# Mutating a nanobody against DNA polymerase beta subunit

The nanobody covers a patch of DNA polymerase beta subunit made mostly of loops, with helices at its edges. This surface offers exposed backbone for hydrogen bonds, proline and tyrosine rings for packing, and several charged side chains.

The target, possibly a single domain of the protein: MTKLSISNSDKKILEQILSKYPYRFYAYGSRTKGTARKYSDLDLCYQEEIPSYVLIEIKKDLEESNLPFIVELVNWKYMRPTFQKMIKKDLLPLS

The starting nanobody: QVQLQESGGGLVQAGGSLRLSCAVSGSISSLQSVGWYRQAPGKQREFVASILSSGSTNYRDSVKGRFTISRDNAKNTVYLQMNSLKPEDTAVYYCNAMLRQPGILAPGIHYWGQGTQVTVSS

Structure prediction before any mutation:
Amino acid sequence: MTKLSISNSDKKILEQILSKYPYRFYAYGSRTKGTARKYSDLDLCYQEEIPSYVLIEIKKDLEESNLPFIVELVNWKYMRPTFQKMIKKDLLPLS
Amino acid sequence: QVQLQESGGGLVQAGGSLRLSCAVSGSISSLQSVGWYRQAPGKQREFVASILSSGSTNYRDSVKGRFTISRDNAKNTVYLQMNSLKPEDTAVYYCNAMLRQPGILAPGIHYWGQGTQVTVSS
Repeated sequence: MTKLSISNSDKKILEQILSKYPYRFYAYGSRTKGTARKYSDLDLCYQEEIPSYVLIEIKKDLEESNLPFIVELVNWKYMRPTFQKMIKKDLLPLS
Repeated sequence: QVQLQESGGGLVQAGGSLRLSCAVSGSISSLQSVGWYRQAPGKQREFVASILSSGSTNYRDSVKGRFTISRDNAKNTVYLQMNSLKPEDTAVYYCNAMLRQPGILAPGIHYWGQGTQVTVSS
């Protein structure tokens, strides 16, 4: 069972921020593979079309939070297809 | 097909209260979230409040303590109780719902109401 490598308190902060918005986010990368260090970025992707002003607000909420790592947001549609196939089975929905 | 019908907007004096309703034309329990956004003239639409299927609620910081979102599953309705209203709360308020589709990376389906005007006079 894949699980997100972040503390329970950090997960709560993350979920509180993301639940403000009607968009679905998925974690991938080192924090889903057990290779993350304490301050490794958290990699998130989304497939939905998020208006640019809303994406700016989401990024601002994440940056202004007490999370101890950078959260990267990437549009799934613009990832290379080979990378998409490599990570798809490991995607963790965050809500 | 989900349809959202907002009501309860109007003109109110500063310090007053309004309750907005969003009637949902389907099972509200099938929706991942229902919430409220607002847009003032010349400004971008902004998040106000949401309630998730779990019952968890979230608010924009500037409305915390003044606004309360709630859900009545029997009536398929979400409410936004707005107290201590200020002129800066003046906007068109939109109901938004997200219907979750099964499957990893399945896009959510988003529904918007037509909006209801809230005007707060000093």

All structures and binding effects here are inferred by computation, not observed in experiments. Numbering is sequential along each chain and follows no antibody scheme. Each mutant is compared with the parent sequence, the best design up to that point.

## 1. His110→Asn

In the binder's CDR3, His110 lies against target Pro22, Tyr23 and Glu48, hydrogen bonding to Glu48 and the Pro22 backbone. What does a smaller asparagine do?

It is predicted to boost binding and joins the parent sequence. Asn110 has no stable contact, and binder Tyr37 and Arg100 lose contacts, although the binder's Gly103 backbone gains a bond to target Arg24. These changes do not readily explain the gain.

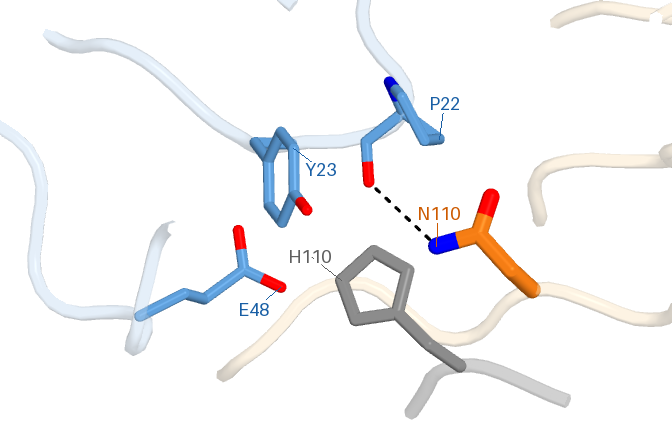
His110→Asn, with the old side chain gray, the new one orange, and target Pro22, Tyr23 and Glu48 blue. Only one of the repeated predictions is pictured each time, with dashes for its possible hydrogen bonds; a bond that most other predictions lack is treated as absent in the text.

## 2. Ile104→Leu

Ile104 in CDR3 rests on target Tyr26 and Pro93. Does its isomer behave differently?

Predicted binding is essentially unchanged, and the parent sequence stays. Leucine also reaches target Leu91, while binder Leu105 leaves target Lys88. This hydrophobic patch seems to accept either shape.

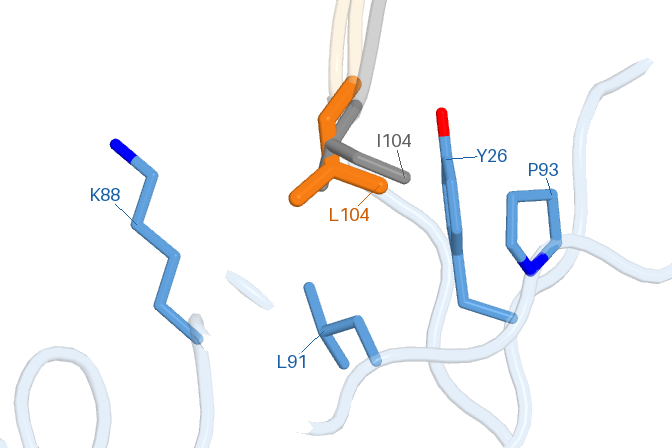
Ile104→Leu beside target Tyr26, Lys88, Leu91 and Pro93.

## 3. Gly108→Leu

Gly108 in CDR3 hydrogen bonds through its backbone to target Glu48. What follows from adding a side chain?

The mutation is predicted to be harmful and is dropped. The mutant cannot be placed reliably on the target, perhaps because the loop needs glycine's small size or backbone freedom.

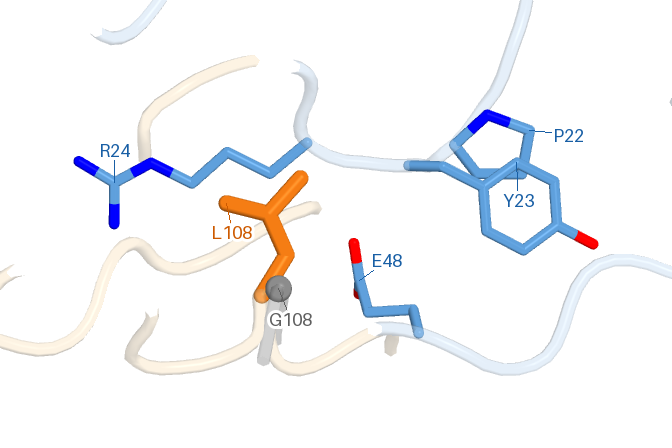
Gly108→Leu with target Pro22, Tyr23, Arg24 and Glu48.

## 4. Met98→Tyr

Met98 in CDR3 sits against target Pro22 and Tyr23. How does an aromatic ring fare here?

Predicted binding is improved, and Tyr98 is carried forward. It keeps that packing, extends to target Glu48, and hydrogen bonds to Glu48 and the Arg24 backbone. A ring tipped with a hydroxyl probably suits this partly nonpolar, partly polar site.

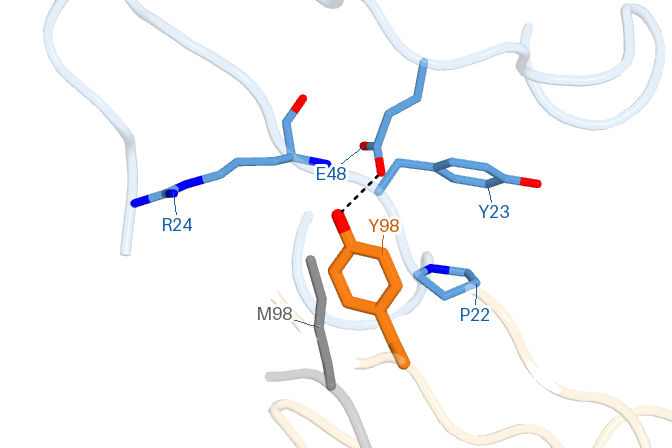
Met98→Tyr among target Pro22, Tyr23, Arg24 and Glu48.

## 5. Asn96→Val

Asn96 in CDR3 touches target Pro22. What if it becomes nonpolar?

Valine is predicted to diminish binding, so asparagine stays. Val96 makes no lasting contact, though binder Arg60 gains a salt bridge to target Glu57. The short, branched side chain may fit this spot poorly.

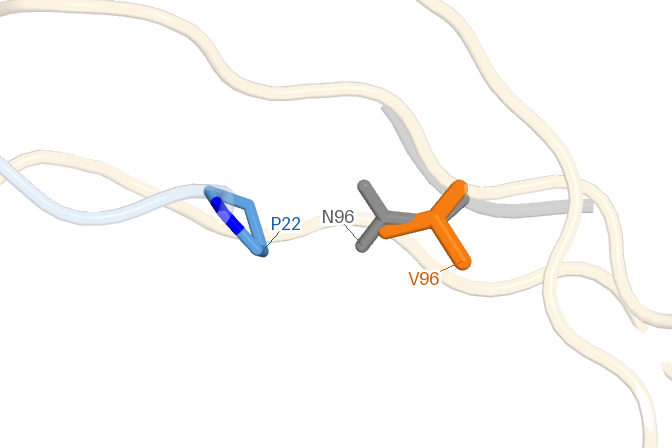
Asn96→Val near target Pro22.

## 6. Asn110→Thr

In the current parent sequence, Asn110 touches target Pro22 and hydrogen bonds to its backbone. How does another small polar residue compare?

Predicted binding is reduced, and the mutant is set aside. Thr110 has no steady partner, and binder Tyr37 loses target Lys20 and Pro22. Threonine may be too short to reach the backbone.

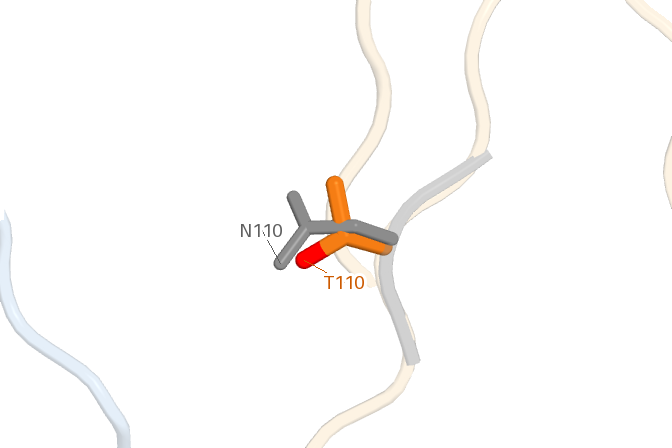
Asn110→Thr, with the old binder laid onto the new pose and no target residue near enough to draw.

## 7. Gln32→Tyr + Ser50→Asn

Gln32 in CDR1 has no regular target contact, and Ser50 in CDR2 only grazes target Ser19. What happens when both grow?

The pair is predicted to boost binding greatly, and both enter the parent sequence. Tyr32 meets target Ser95, and Asn50 hydrogen bonds to the Ser19 backbone. Binder Arg100 adds a bond to the target's Tyr23 backbone, and binder Pro107 meets target Gln47. Extra reach plausibly helps, but neither mutation can be credited alone.

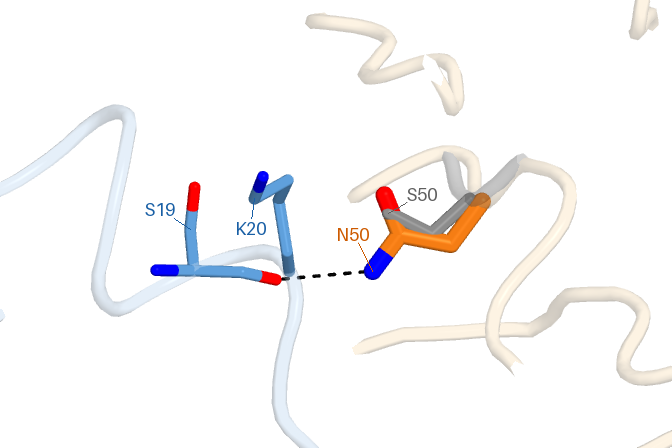
Ser50→Asn beside target Ser19 and Lys20.

## 8. Pro107→Asp

Pro107 in CDR3 leans on target Gln47. What does an acidic replacement do?

It is predicted to be harmless but offers no gain, so proline remains. Asp107 hydrogen bonds to Gln47, apparently an even trade for the packing.

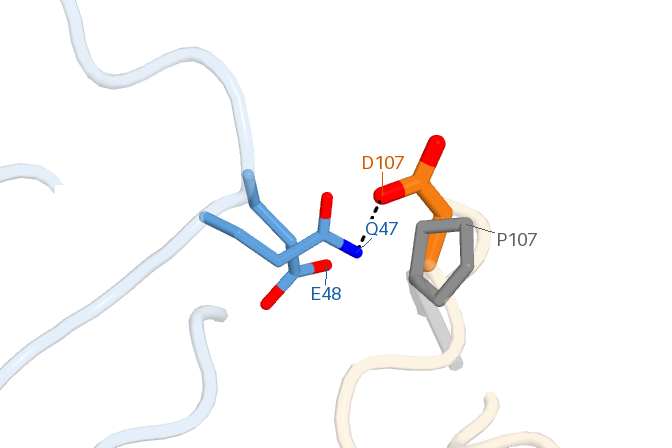
Pro107→Asp near target Gln47 and Glu48.

## 9. Gly108→Lys + Asn110→Tyr

The binder's Gly108 backbone bonds to target Glu48, and its Asn110 to the target's Pro22 backbone. How do larger residues fare at both positions?

Predicted binding is sharply reduced, and neither is kept. No dependable pose emerges. Replacing Gly108 may disturb the loop, as suspected with leucine, but the tyrosine could also contribute.

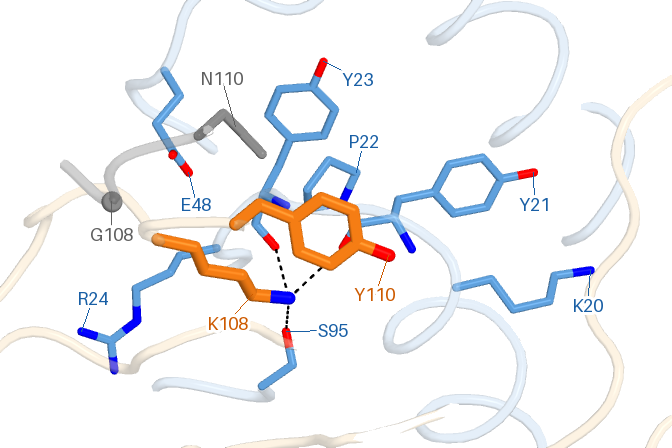
Gly108→Lys + Asn110→Tyr with target residues including Pro22, Tyr23, Arg24 and Glu48.

## 10. Arg100→Gly

Arg100 in CDR3 hydrogen bonds to the backbone of target Tyr23 and Ser95, and lies against the similarly charged Arg24. What does removing its side chain do?

This is predicted to be very harmful, so arginine stays. Gly100 loses those contacts, although nearby binder residues pick up target Arg24. Arginine's bonds probably outweigh any repulsion, and glycine may also loosen the loop.

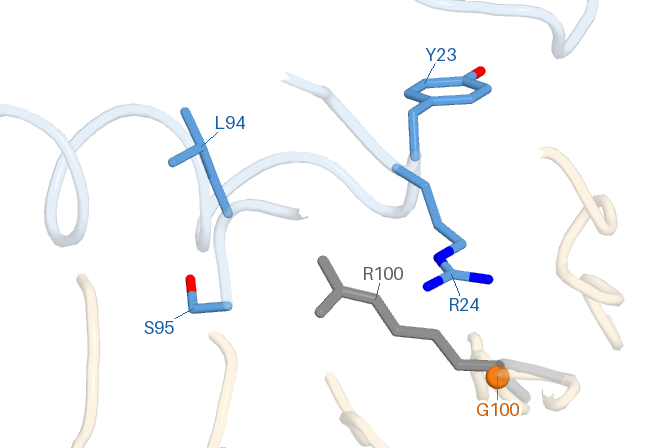
Arg100→Gly with target Tyr23, Arg24, Leu94 and Ser95.

## 11. Leu52→Ser

Leu52 in CDR2 covers target Ser19. How does a small polar residue compare?

Serine is predicted to diminish binding and is not adopted. It falls out of contact, and binder Tyr37 loses target Lys20 and Pro22. New hydrogen bonds elsewhere in CDR2 apparently cannot make up for these losses.

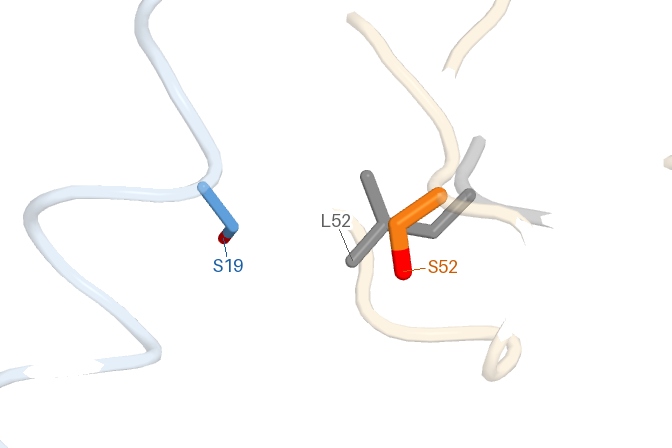
Leu52→Ser near target Ser19.

## 12. Asn96→Trp + Ile104→Gln

Binder Asn96 now only brushes target Pro22, while binder Ile104 rests on target Tyr26, Leu91 and Pro93. What comes of enlarging one and making the other polar?

Predicted binding is about the same, and the parent sequence stands. Trp96 spreads over target Lys20, Tyr21 and Pro22, while Gln104 leaves the hydrophobic patch to bond with the backbone of target Lys88 and Lys89. Binder Tyr98 loses its bond to target Glu48. Gains and losses may cancel.

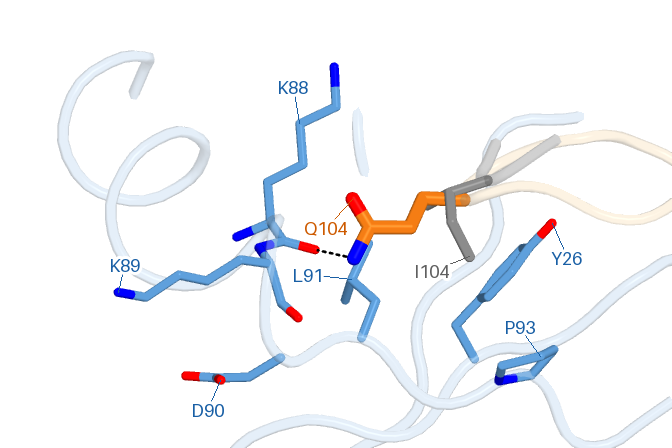
Ile104→Gln with target residues including Tyr26, Lys88, Lys89, Leu91 and Pro93.

## 13. Leu52→Trp

Binder Leu52 lies against target Ser19. What does a much larger side chain do?

Predicted binding is greatly reduced, so leucine remains. Trp52 keeps touching Ser19 and bonds to its backbone, but binder Tyr37 and Arg100 lose their bonds to the target backbone. The bulk may unsettle the wider interface.

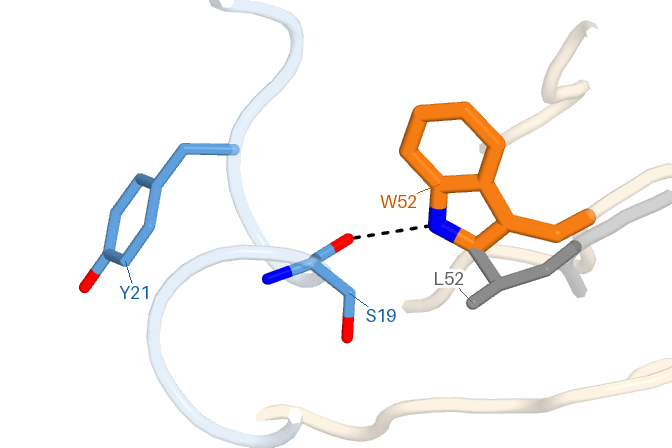
Leu52→Trp beside target Ser19 and Tyr21.

## 14. Asn58→Phe + Asn110→Tyr

Asn58 in CDR2 hydrogen bonds to target Ser19 and touches Lys20, while binder Asn110 holds target Pro22. What if both become aromatic?

The pair is predicted to be very harmful and is dropped. Phe58 meets target Gln16 and Ser19 without the hydrogen bond. Tyr110 keeps Pro22 and adds Tyr23 and Glu48, much like the original histidine. Losing the Asn58 bond may matter, but the effects cannot be separated.

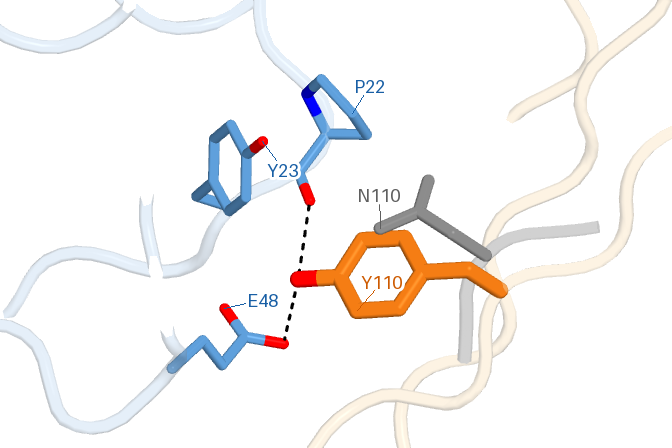
Asn110→Tyr with target Pro22, Tyr23 and Glu48.

## 15. Ile104→Met

Binder Ile104 contacts target Tyr26, Leu91 and Pro93. Does a flexible, unbranched side chain change anything?

Methionine is predicted to be harmless, with no advantage, and isoleucine stays. Met104 covers the same residues, again suggesting a tolerant patch.

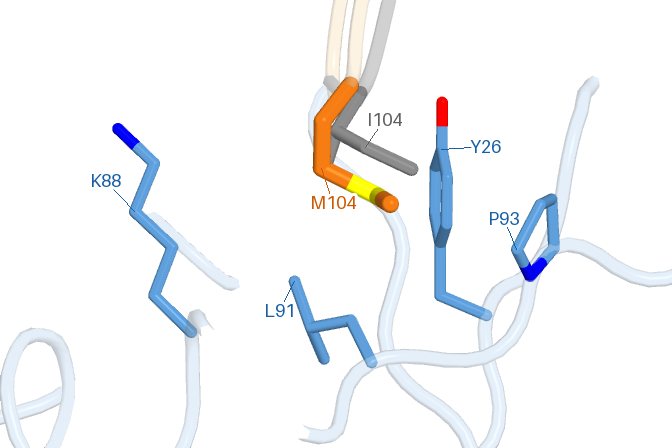
Ile104→Met beside target Tyr26, Lys88, Leu91 and Pro93.

## 16. Asn58→Val

Binder Asn58 bonds to target Ser19 and rests against Lys20. What happens when it alone turns nonpolar?

The mutation is predicted to diminish binding severely and is discarded. The pose shifts: Val58 meets target Tyr21, and the binder's framework residues Tyr37 and Gln44 lose their contacts. The asparagine's hydrogen bond probably helps position the nanobody.

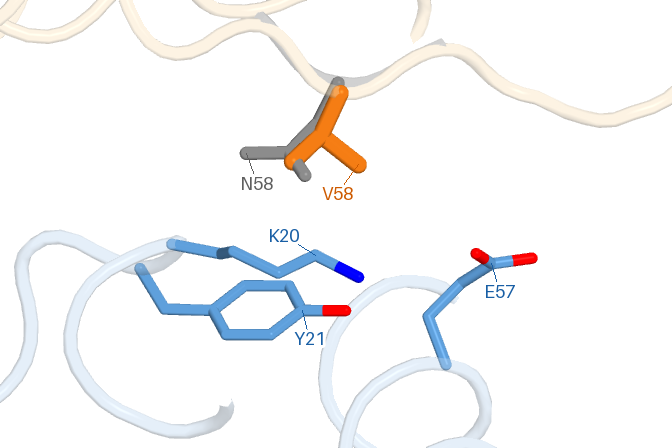
Asn58→Val with target Lys20, Tyr21 and Glu57, the old binder laid onto the new pose.

## 17. Tyr32→Ser + Asn110→Asp

Binder Tyr32 touches target Ser95, and binder Asn110 bonds to the target's Pro22 backbone. What follows from shrinking one and charging the other?

Predicted binding is steeply reduced, and the parent sequence stays. No trustworthy pose is found. Aspartate cannot donate asparagine's hydrogen bond and might repel target Glu48, while serine lacks tyrosine's reach. Either could be responsible.

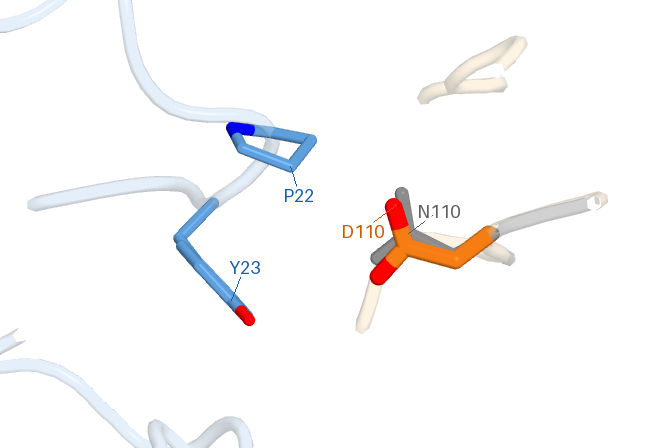
Asn110→Asp near target Pro22 and Tyr23, the mutant laid onto the earlier design's pose.

## What this target wants from a binder

The best design is mutant 7, carrying Gln32→Tyr + Ser50→Asn + Met98→Tyr + His110→Asn. Its predicted binding is greatly improved over the start, and its interface is modelled with confidence.

Its sequence: QVQLQESGGGLVQAGGSLRLSCAVSGSISSLYSVGWYRQAPGKQREFVANILSSGSTNYRDSVKGRFTISRDNAKNTVYLQMNSLKPEDTAVYYCNAYLRQPGILAPGINYWGQGTQVTVSS

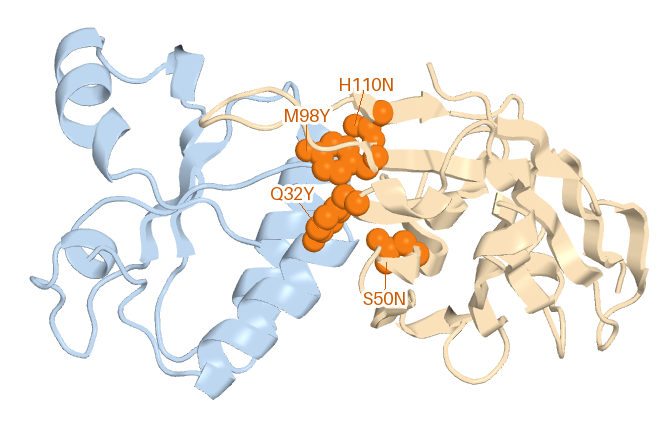
The final complex, with the target pale blue, the binder pale orange, and side chains that differ from the start as orange spheres.

The predictions favor side chains that hydrogen bond to the target's exposed backbone from Ser19 to Arg24 while packing around Pro22. In CDR3, that means tyrosine at 98, arginine at 100 and asparagine at 110, supported by framework Tyr37. In CDR2, they favor a polar Asn58 and a medium-sized Leu52 against target Ser19. Binder Tyr32 and Asn50 are favored as a pair.

Binder Ile104 and Leu105 cover the hydrophobic patch around target Tyr26 and Leu91. Leucine or methionine serves about equally at 104, and position 107 accepts aspartate.

The predictions argue against replacing binder Gly108, stripping Arg100, making 58 hydrophobic, putting serine or tryptophan at 52, or using valine at 96 or threonine at 110. Extra local contacts do not ensure better predicted binding, so each mutation is best judged across the whole interface.